The target was the bacterial ribonuclease VapC: MIVLDTHAFLWWGQRNRRLTRAALRAIERSPRRGVAAVTLWELARLAEQQRIKVDVDIEAWLEEALAQEGVELLPITPGVAARSTRLGAFHADPADRLIVATALVHDVPLVTADSAITDSGVVETIW

The starting binder was this nanobody, numbered sequentially along its chain: QVQLVESGGGLVQAGGSLRLSCAASGSGLNIFEMGWYRQAPGKQREVVATSAKSGKTNYADSVKGRFTISRDNDKNTVDLQMNNLKPEDTADYYCRAAVPRGIFLFESYWGQGTQVTVSS

The predicted pose of the binder on its target:
């Protein structure tokens, strides 16, 4: 399994060329594609802020995104919540902390373009 | 490649009811969402109600409890039952169909519109 951050999940569904070849290969070769629960909230917020264009009902849109082949919604468990507070030098917003903690609890790499996450070294990243 | 035909608009007194109907036609119809939008003179087009293929519905706050959307996936129709109409509901009403082009990507098709006028 791999975990996709919010933008990696969005760009994969869009077939967006912003995904690197390495990221696309990692996603397509993995039978299980984990999505942190907080990613749903981030997508809804980006749509509300008009930073992404969503011209359909947001709840229905999110349900269809989760219905993609091999996609698994990963909950904020007690372990994820606790881990998100213990990321050391990683000083990110709450959403990024929960995404990273989700990948760490499942012991899998995170697909992300975020250099702050990669440079922190707190989780194995793919890009 | 998707055509939408609306019907049911007209003039009605405040407190009255109207039922709008919309039928989609075309080849290979795979419609993710159908809905009703409205545009009053001098205002931007706004969503009124939507119905996803899954059966999920959404309503603008201004019409909630008064309007009911219903969709027939087999006939590719969407209806809007409008009860307890108010003068502020006066607008051109448009049917929309959202057709998927991929995950997260949709193409919109619009009807020609039907006028609703609510007199006080």

All structures here were computed, and each change in binding reflects how a variant's predicted interface scored, not a measurement.

We begin with three swaps in the binder: Glu33 to Gln in CDR1, Lys56 to Ser in CDR2 and Phe104 to Pro in CDR3. This variant scored far below the starting design, which remained the template, meaning the best design so far. No reliable pose emerged, so we have only the old contacts to go on. Glu33 had hydrogen-bonded to the backbone of target Asp57, Lys56 had formed salt bridges with target Glu59 and Glu63, and Phe104 had nestled among the target's helices at Phe9, Leu10, Gly13, Gln14, Trp61 and Ala65. Serine lacks the charge and proline the reach for those roles, but no single swap could be blamed.

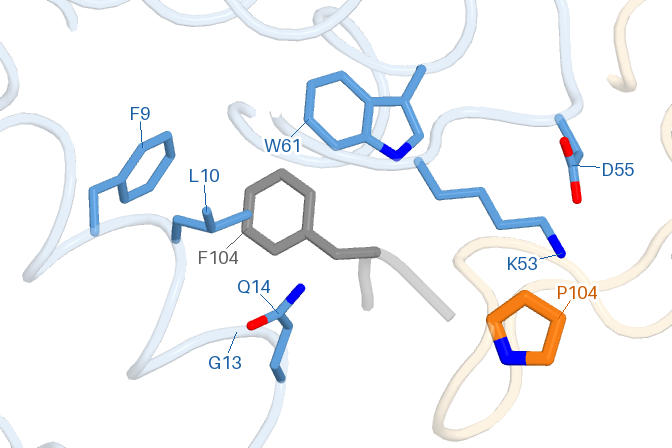
Phe104 to Pro, laid onto the template's pose near target Phe9, Leu10 and Trp61, with the old side chain gray, the new one orange and target residues blue. Dashes in these pictures mark polar contacts in a single prediction; the text follows the consensus of the predictions, so the two can differ.

Next came Ile103 to Thr and Phe106 to Gly, both in CDR3. The pair scored far below the template and could not be placed with confidence. Ile103 had rested against target Gly13 and Gln68, and Phe106 against target Val56 and Trp61. Both swaps removed nonpolar surface, probably leaving the loop less to hold on with.

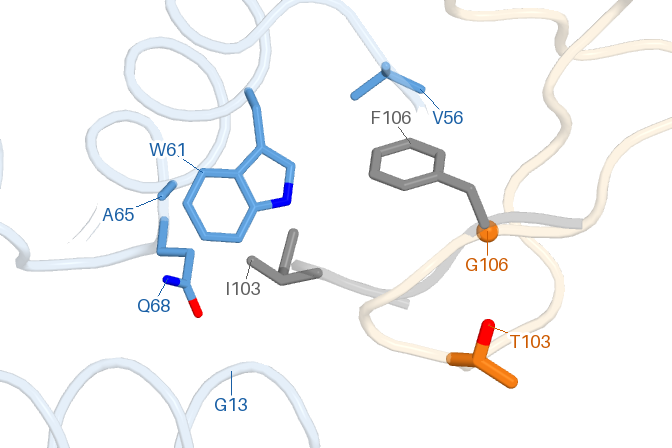
Ile103 to Thr and Phe106 to Gly on the template's pose, with target Gly13, Val56, Trp61 and Gln68.

Lys56 to Arg was then paired with Phe106 to Tyr. This variant scored above the template and replaced it. Arg56 kept the salt bridges to target Glu59 and Glu63 and added one to Asp57, its broad charged group suiting that acidic cluster. Tyr106 still lay against target Val56 and Trp61, but also packed against Asp55 and hydrogen-bonded to its backbone and side chain. Each swap preserved a role and extended it, so either or both could have helped.

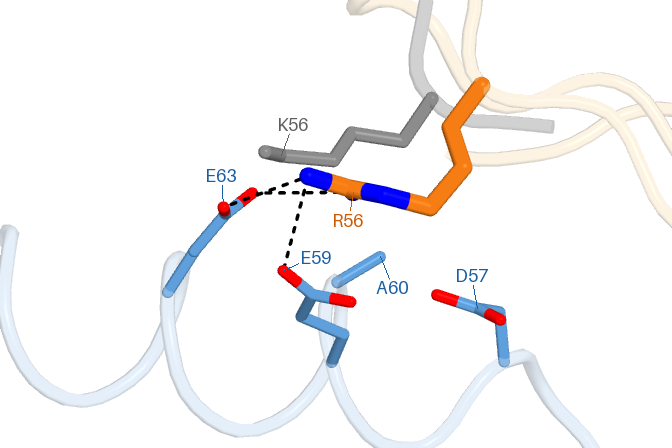
Lys56 to Arg beside target Asp57, Glu59 and Glu63.

A variant with Arg101 to Trp, Leu105 to Tyr and Tyr106 to Asn, all in CDR3, scored far below the new template. Its pose was uncertain. Arg101 had made no lasting contact, and Leu105 had leaned on target Gln14. Tyr106 had the most to lose, since asparagine can hydrogen-bond but has no ring to cover target Val56 and Trp61. The added bulk at the other positions may also have hurt.

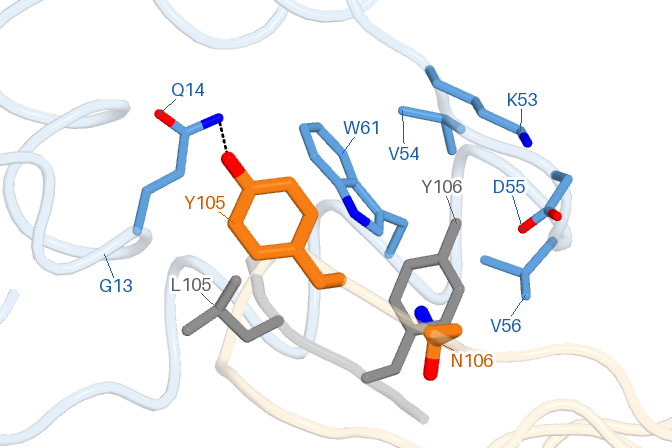
Tyr106 to Asn and Leu105 to Tyr, with target Gln14, Asp55, Val56 and Trp61.

What about Phe104 to Val with Tyr106 to Asp? That combination scored far below the template, with no dependable pose. In the template, Phe104 touched target Phe9, Leu10, Leu43, Trp61 and Ala65, so the swaps removed both rings from beside Trp61. Aspartate would also have brought a negative charge toward target Asp55, a likely source of repulsion.

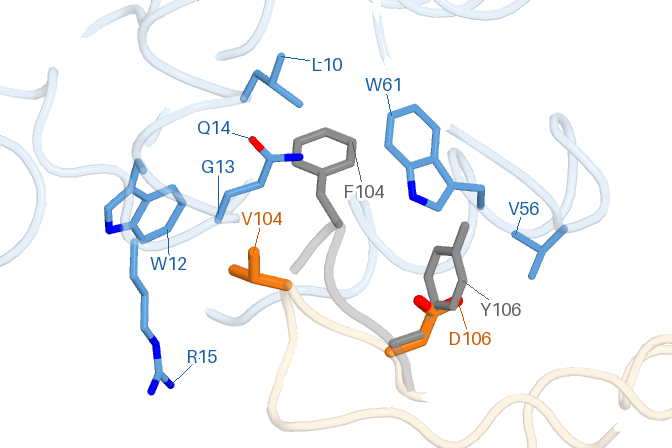
Phe104 to Val and Tyr106 to Asp on the template's pose, near target Leu10, Val56 and Trp61.

With Arg56 to Ser and Ile103 to Thr, the binder scored below the template. Ser56 only grazed target Asp57 and Glu63, and the arginine's salt bridges were gone. Ile103 had spanned target Phe9, Trp12, Gly13, Ala65 and Gln68, whereas threonine kept only Gly13, adding a hydrogen bond to its backbone. Elsewhere, binder Arg96 lost its salt bridge to target Asp55. The new bond apparently could not make up for all this.

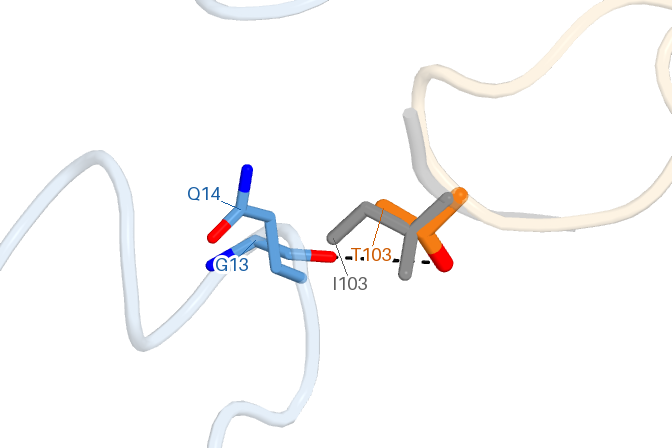
Ile103 to Thr beside target Gly13 and Gln14, with the template laid onto the variant's pose.

Tyr106 to Ile, on its own, scored below the template. Isoleucine still reached target Trp61, but gave up Val56 and every contact with Asp55. This suggested that being hydrophobic covered only part of the job, and that tyrosine's reach and hydroxyl supplied the rest.

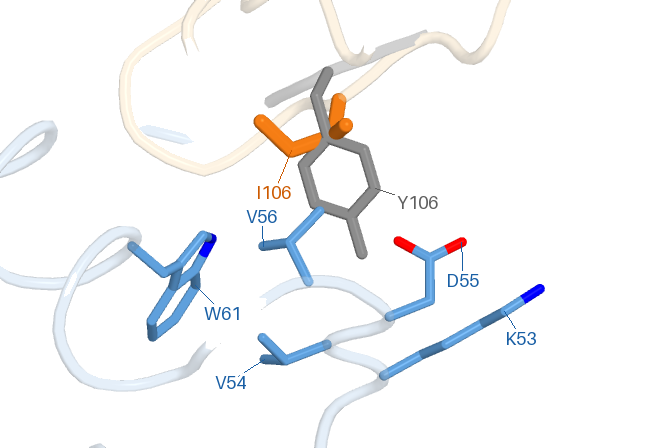
Tyr106 to Ile, with target Asp55, Val56 and Trp61.

At the same position, Tyr106 to Arg scored far below the template. You might have expected arginine to pair with target Asp55, but no convincing complex appeared. A flexible, charged chain was probably a poor substitute for a ring lying on target Val56 and Trp61.

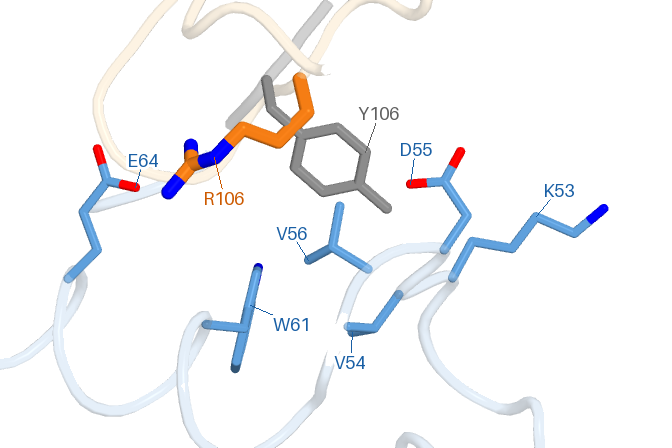
Tyr106 to Arg near target Lys53, Asp55, Val56 and Trp61.

Then came Phe104 to Met and Tyr106 to Ser, which together scored far below the template and left the pose unresolved. Methionine could plausibly have suited the nonpolar patch around target Phe9 and Leu10. Serine, however, seemed too short to reach target Asp55 while covering Val56 and Trp61 as tyrosine had. The two effects could not be separated.

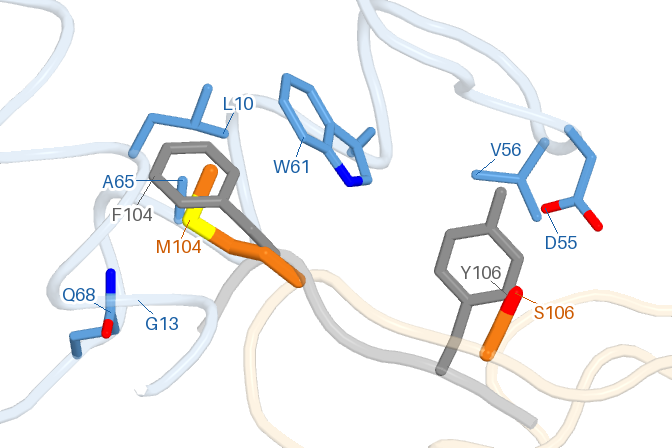
Phe104 to Met and Tyr106 to Ser, with target Leu10, Asp55, Trp61 and Ala65.

Another variant changed all three binding loops, with Phe32 to Glu, Arg56 to Tyr and Arg96 to Gln. It scored far below the template and had no trustworthy pose. Phe32 had covered target Val56, Ala60 and Glu64, Arg56 had engaged the acidic cluster, and Arg96 had held target Asp55 by both charge and a backbone hydrogen bond. Every swap made the binder more negative, which likely sat badly with such an acidic surface.

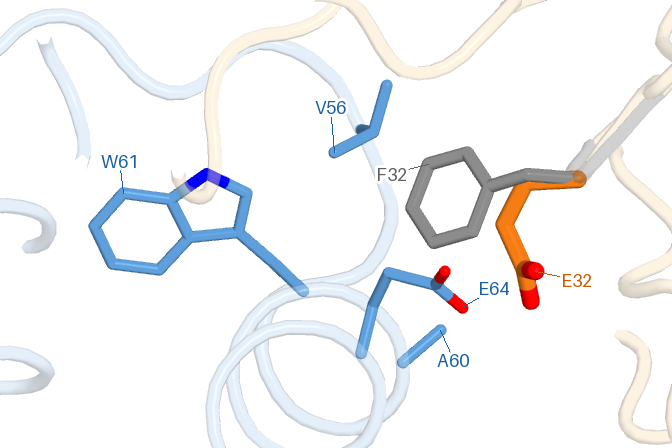
Phe32 to Glu on the template's pose, facing target Val56, Ala60, Trp61 and Glu64.

Glu33 to Gln returned, this time alone. It scored far above the template and was carried forward. The contacts did not explain the gain: both residues touched target Val56 and hydrogen-bonded to the backbone of Asp57. A reasonable inference is that the neutral amide kept that bond while easing repulsion from target Asp55 and Asp57. Notice that in the first variant, its companions had hidden any benefit.

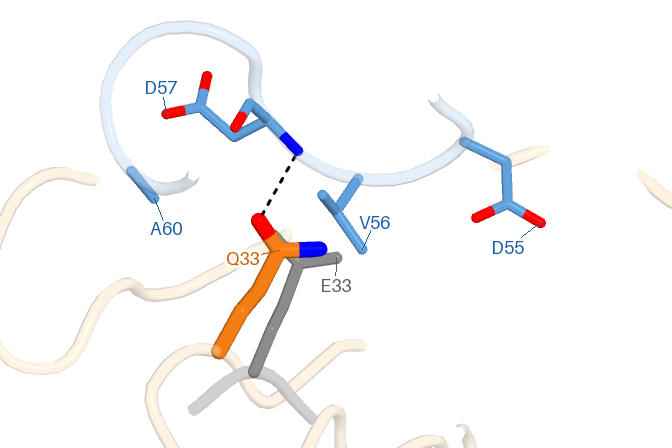
Glu33 to Gln beside target Asp55, Val56 and Asp57.

Arg96 to Lys with Phe104 to Val scored below this updated template. Lysine preserved the salt bridge and backbone hydrogen bond to target Asp55, though not the packing. Valine touched target Gly13 and Trp61, and its backbone hydrogen-bonded to Trp61, but it no longer reached Phe9, Leu10, Leu43 or Ala65. An underfilled pocket looked like the larger cost, although neither swap was tested alone.

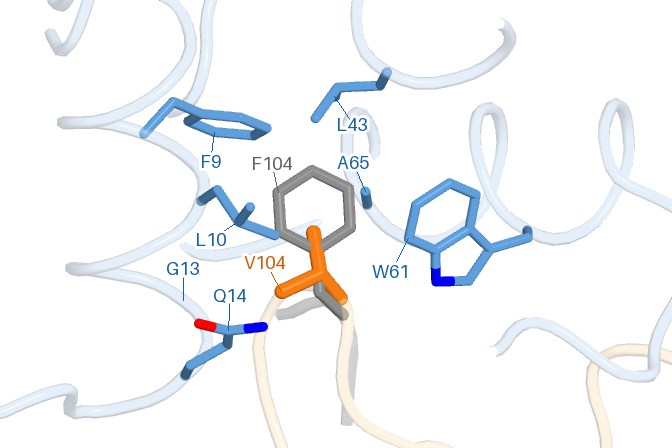
Phe104 to Val among target Phe9, Leu10, Leu43, Trp61 and Ala65.

Two CDR3 neighbours changed next, Gly102 to Ser and Ile103 to Ser, and the result scored far below the template. Gly102 had merely brushed target Arg15, while Ser102 bonded to the backbone of target Gly13 and touched Gln14. Ser103 hydrogen-bonded to target Gly13 and Gln68, but lost isoleucine's packing against Phe9, Trp12 and Ala65. Binder Phe104 picked up target Gly13, yet Pro100 came away from target Glu64 and Tyr106 lost its bonds to target Asp55. New polar contacts seemed a poor trade for nonpolar packing and a well-seated loop.

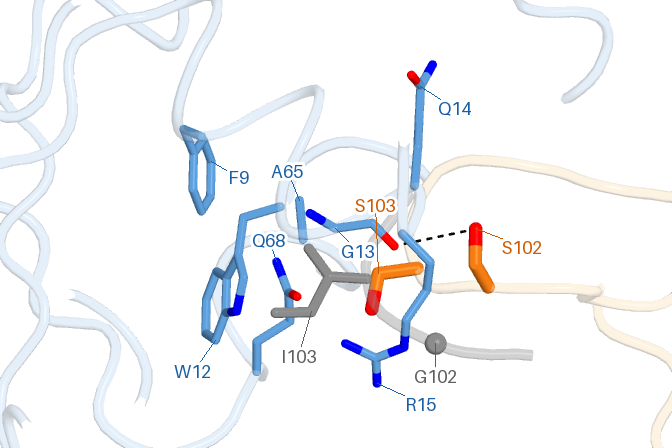
Ile103 to Ser and Gly102 to Ser, with target Phe9, Trp12, Gly13, Gln14 and Gln68.

Staying in CDR3, we come to Ala98 to Val, Pro100 to Ala and Phe104 to Leu. This variant scored above the template, and all three swaps were kept. Val98 packed against target Val56, which alanine had scarcely reached, and Ala100 retained proline's contact with target Glu64. Leu104 held all the ring's pocket contacts, added target Gly13, and hydrogen-bonded through its own backbone to target Gln14 and Trp61. Elsewhere in the binder, Asn30 gained a hydrogen bond to target Glu64, Phe32 reached target Trp61 and Ile103 reached target Val71, while Arg96 stopped packing against target Asp55. The loop may have settled more snugly, but the credit belonged to the set.

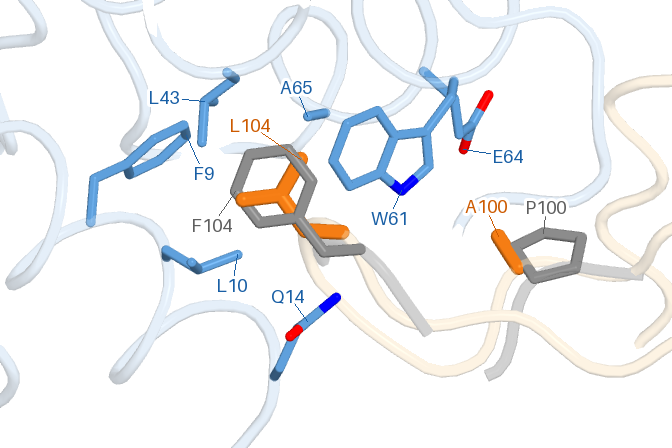
Phe104 to Leu and Pro100 to Ala, with target Phe9, Leu10, Leu43, Trp61 and Glu64.

The single swap Arg96 to Ile scored far below that template, and the binder could not be reliably positioned. An isoleucine side chain could supply neither the salt bridge to target Asp55 nor the hydrogen bond to its backbone. Since lysine had kept both, a long, positively charged donor appeared to matter here.

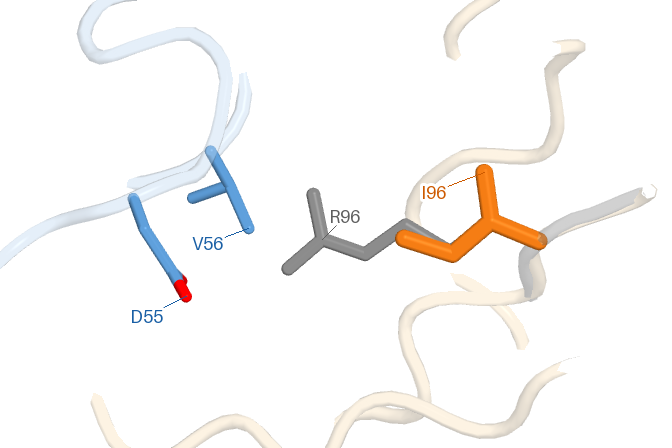
Arg96 to Ile on the template's pose, beside target Asp55 and Val56.

With Leu104 to Gly, the score fell far below the template's, and no clear pose was found. Glycine retains the backbone groups that had bonded to target Gln14 and Trp61, but has nothing to put against Phe9, Leu10 and Leu43. That pointed to the side chain as a hydrophobic anchor.

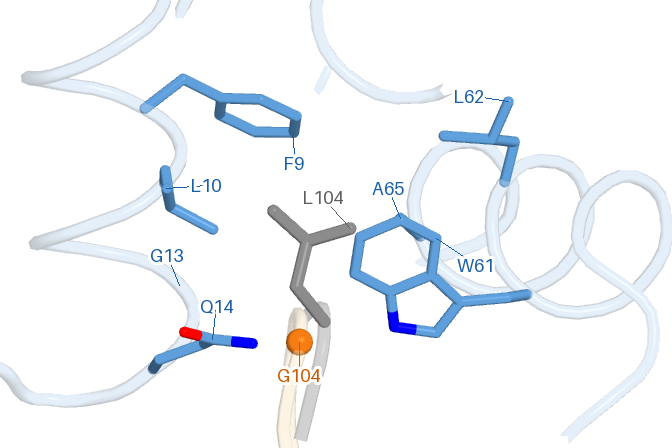
Leu104 to Gly on the template's pose, among target Phe9, Leu10, Trp61 and Ala65.

Over in CDR2, Ser54 to Pro scored far below the template. Serine had only skimmed target Glu63, and proline made no steady contact, yet the binder shifted. Its Gln33 and Arg96 gained packing against target Val56 and Asp55 respectively, but Asn30 and Ala100 lost their contacts with target Glu64, and Phe32 left target Trp61. Proline's constrained backbone may have reshaped the loop and disturbed contacts well beyond it.

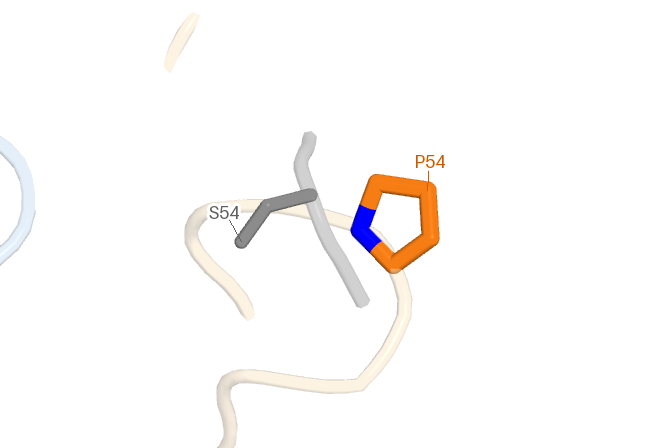
Ser54 to Pro, with the template laid onto the variant's pose and no target residue near enough to draw.

Combining Phe32 to Leu, Leu105 to Ser and Tyr106 to Thr gave a variant that scored far below the template, without a credible pose. Phe32 and Tyr106 had both lain against target Val56 and Trp61, and Leu105 against target Arg15. Shrinking all three probably thinned that packing and put target Asp55 beyond the hydroxyl's reach, though each swap's share remained unknown.

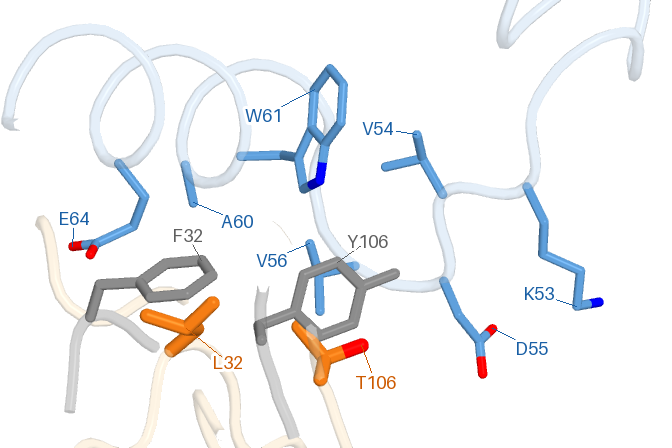
Phe32 to Leu and Tyr106 to Thr, with target Asp55, Val56, Ala60, Trp61 and Glu64.

The best design overall therefore carried Glu33 to Gln, Lys56 to Arg, Ala98 to Val, Pro100 to Ala, Phe104 to Leu and Phe106 to Tyr. It scored far above the start, with a confidently predicted interface.

Its sequence was: QVQLVESGGGLVQAGGSLRLSCAASGSGLNIFQMGWYRQAPGKQREVVATSAKSGRTNYADSVKGRFTISRDNDKNTVDLQMNNLKPEDTADYYCRAVVARGILLYESYWGQGTQVTVSS

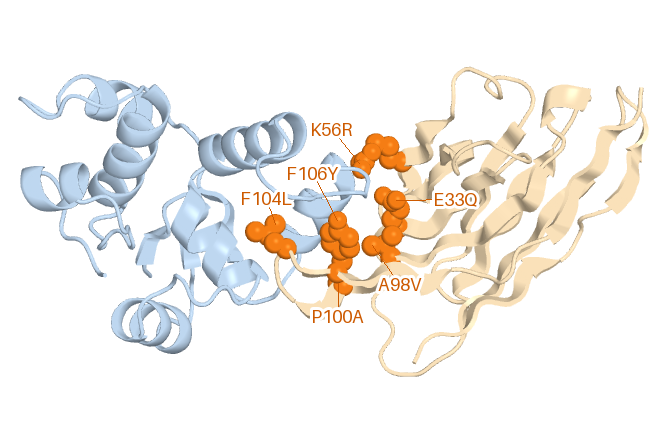
The whole final complex, with the target pale blue, the binder pale orange and side chains that differ from the start as orange spheres.

So what did this target want from a binder? Against its helices, the predictions favored substantial hydrophobic side chains at binder positions 103 and 104: isoleucine across target Phe9, Trp12 and Ala65, and leucine or phenylalanine in the pocket lined by Leu10, Leu43 and Trp61. At binder position 106 they favored tyrosine, whose ring covered target Val56 and Trp61 while its hydroxyl could reach Asp55. Binder Phe32 and Val98 added to that packing, though neither was tested alone.

Along the acidic stretch from target Asp55 to Glu64, the predictions favored positive or neutral partners. Binder Arg56 bridged target Asp57, Glu59 and Glu63, binder Arg96 held target Asp55, and binder Lys53 paired with target Glu64. Neutral glutamine at binder position 33 gave the clearest gain from a single swap.

The predictions disfavored negative charge facing that stretch, a nonpolar residue at binder position 96, proline at 54, arginine at 106, and small or polar replacements for the hydrophobic anchors, even when these made new hydrogen bonds. Predicted binding was best when polar contacts were added with the nonpolar packing left intact.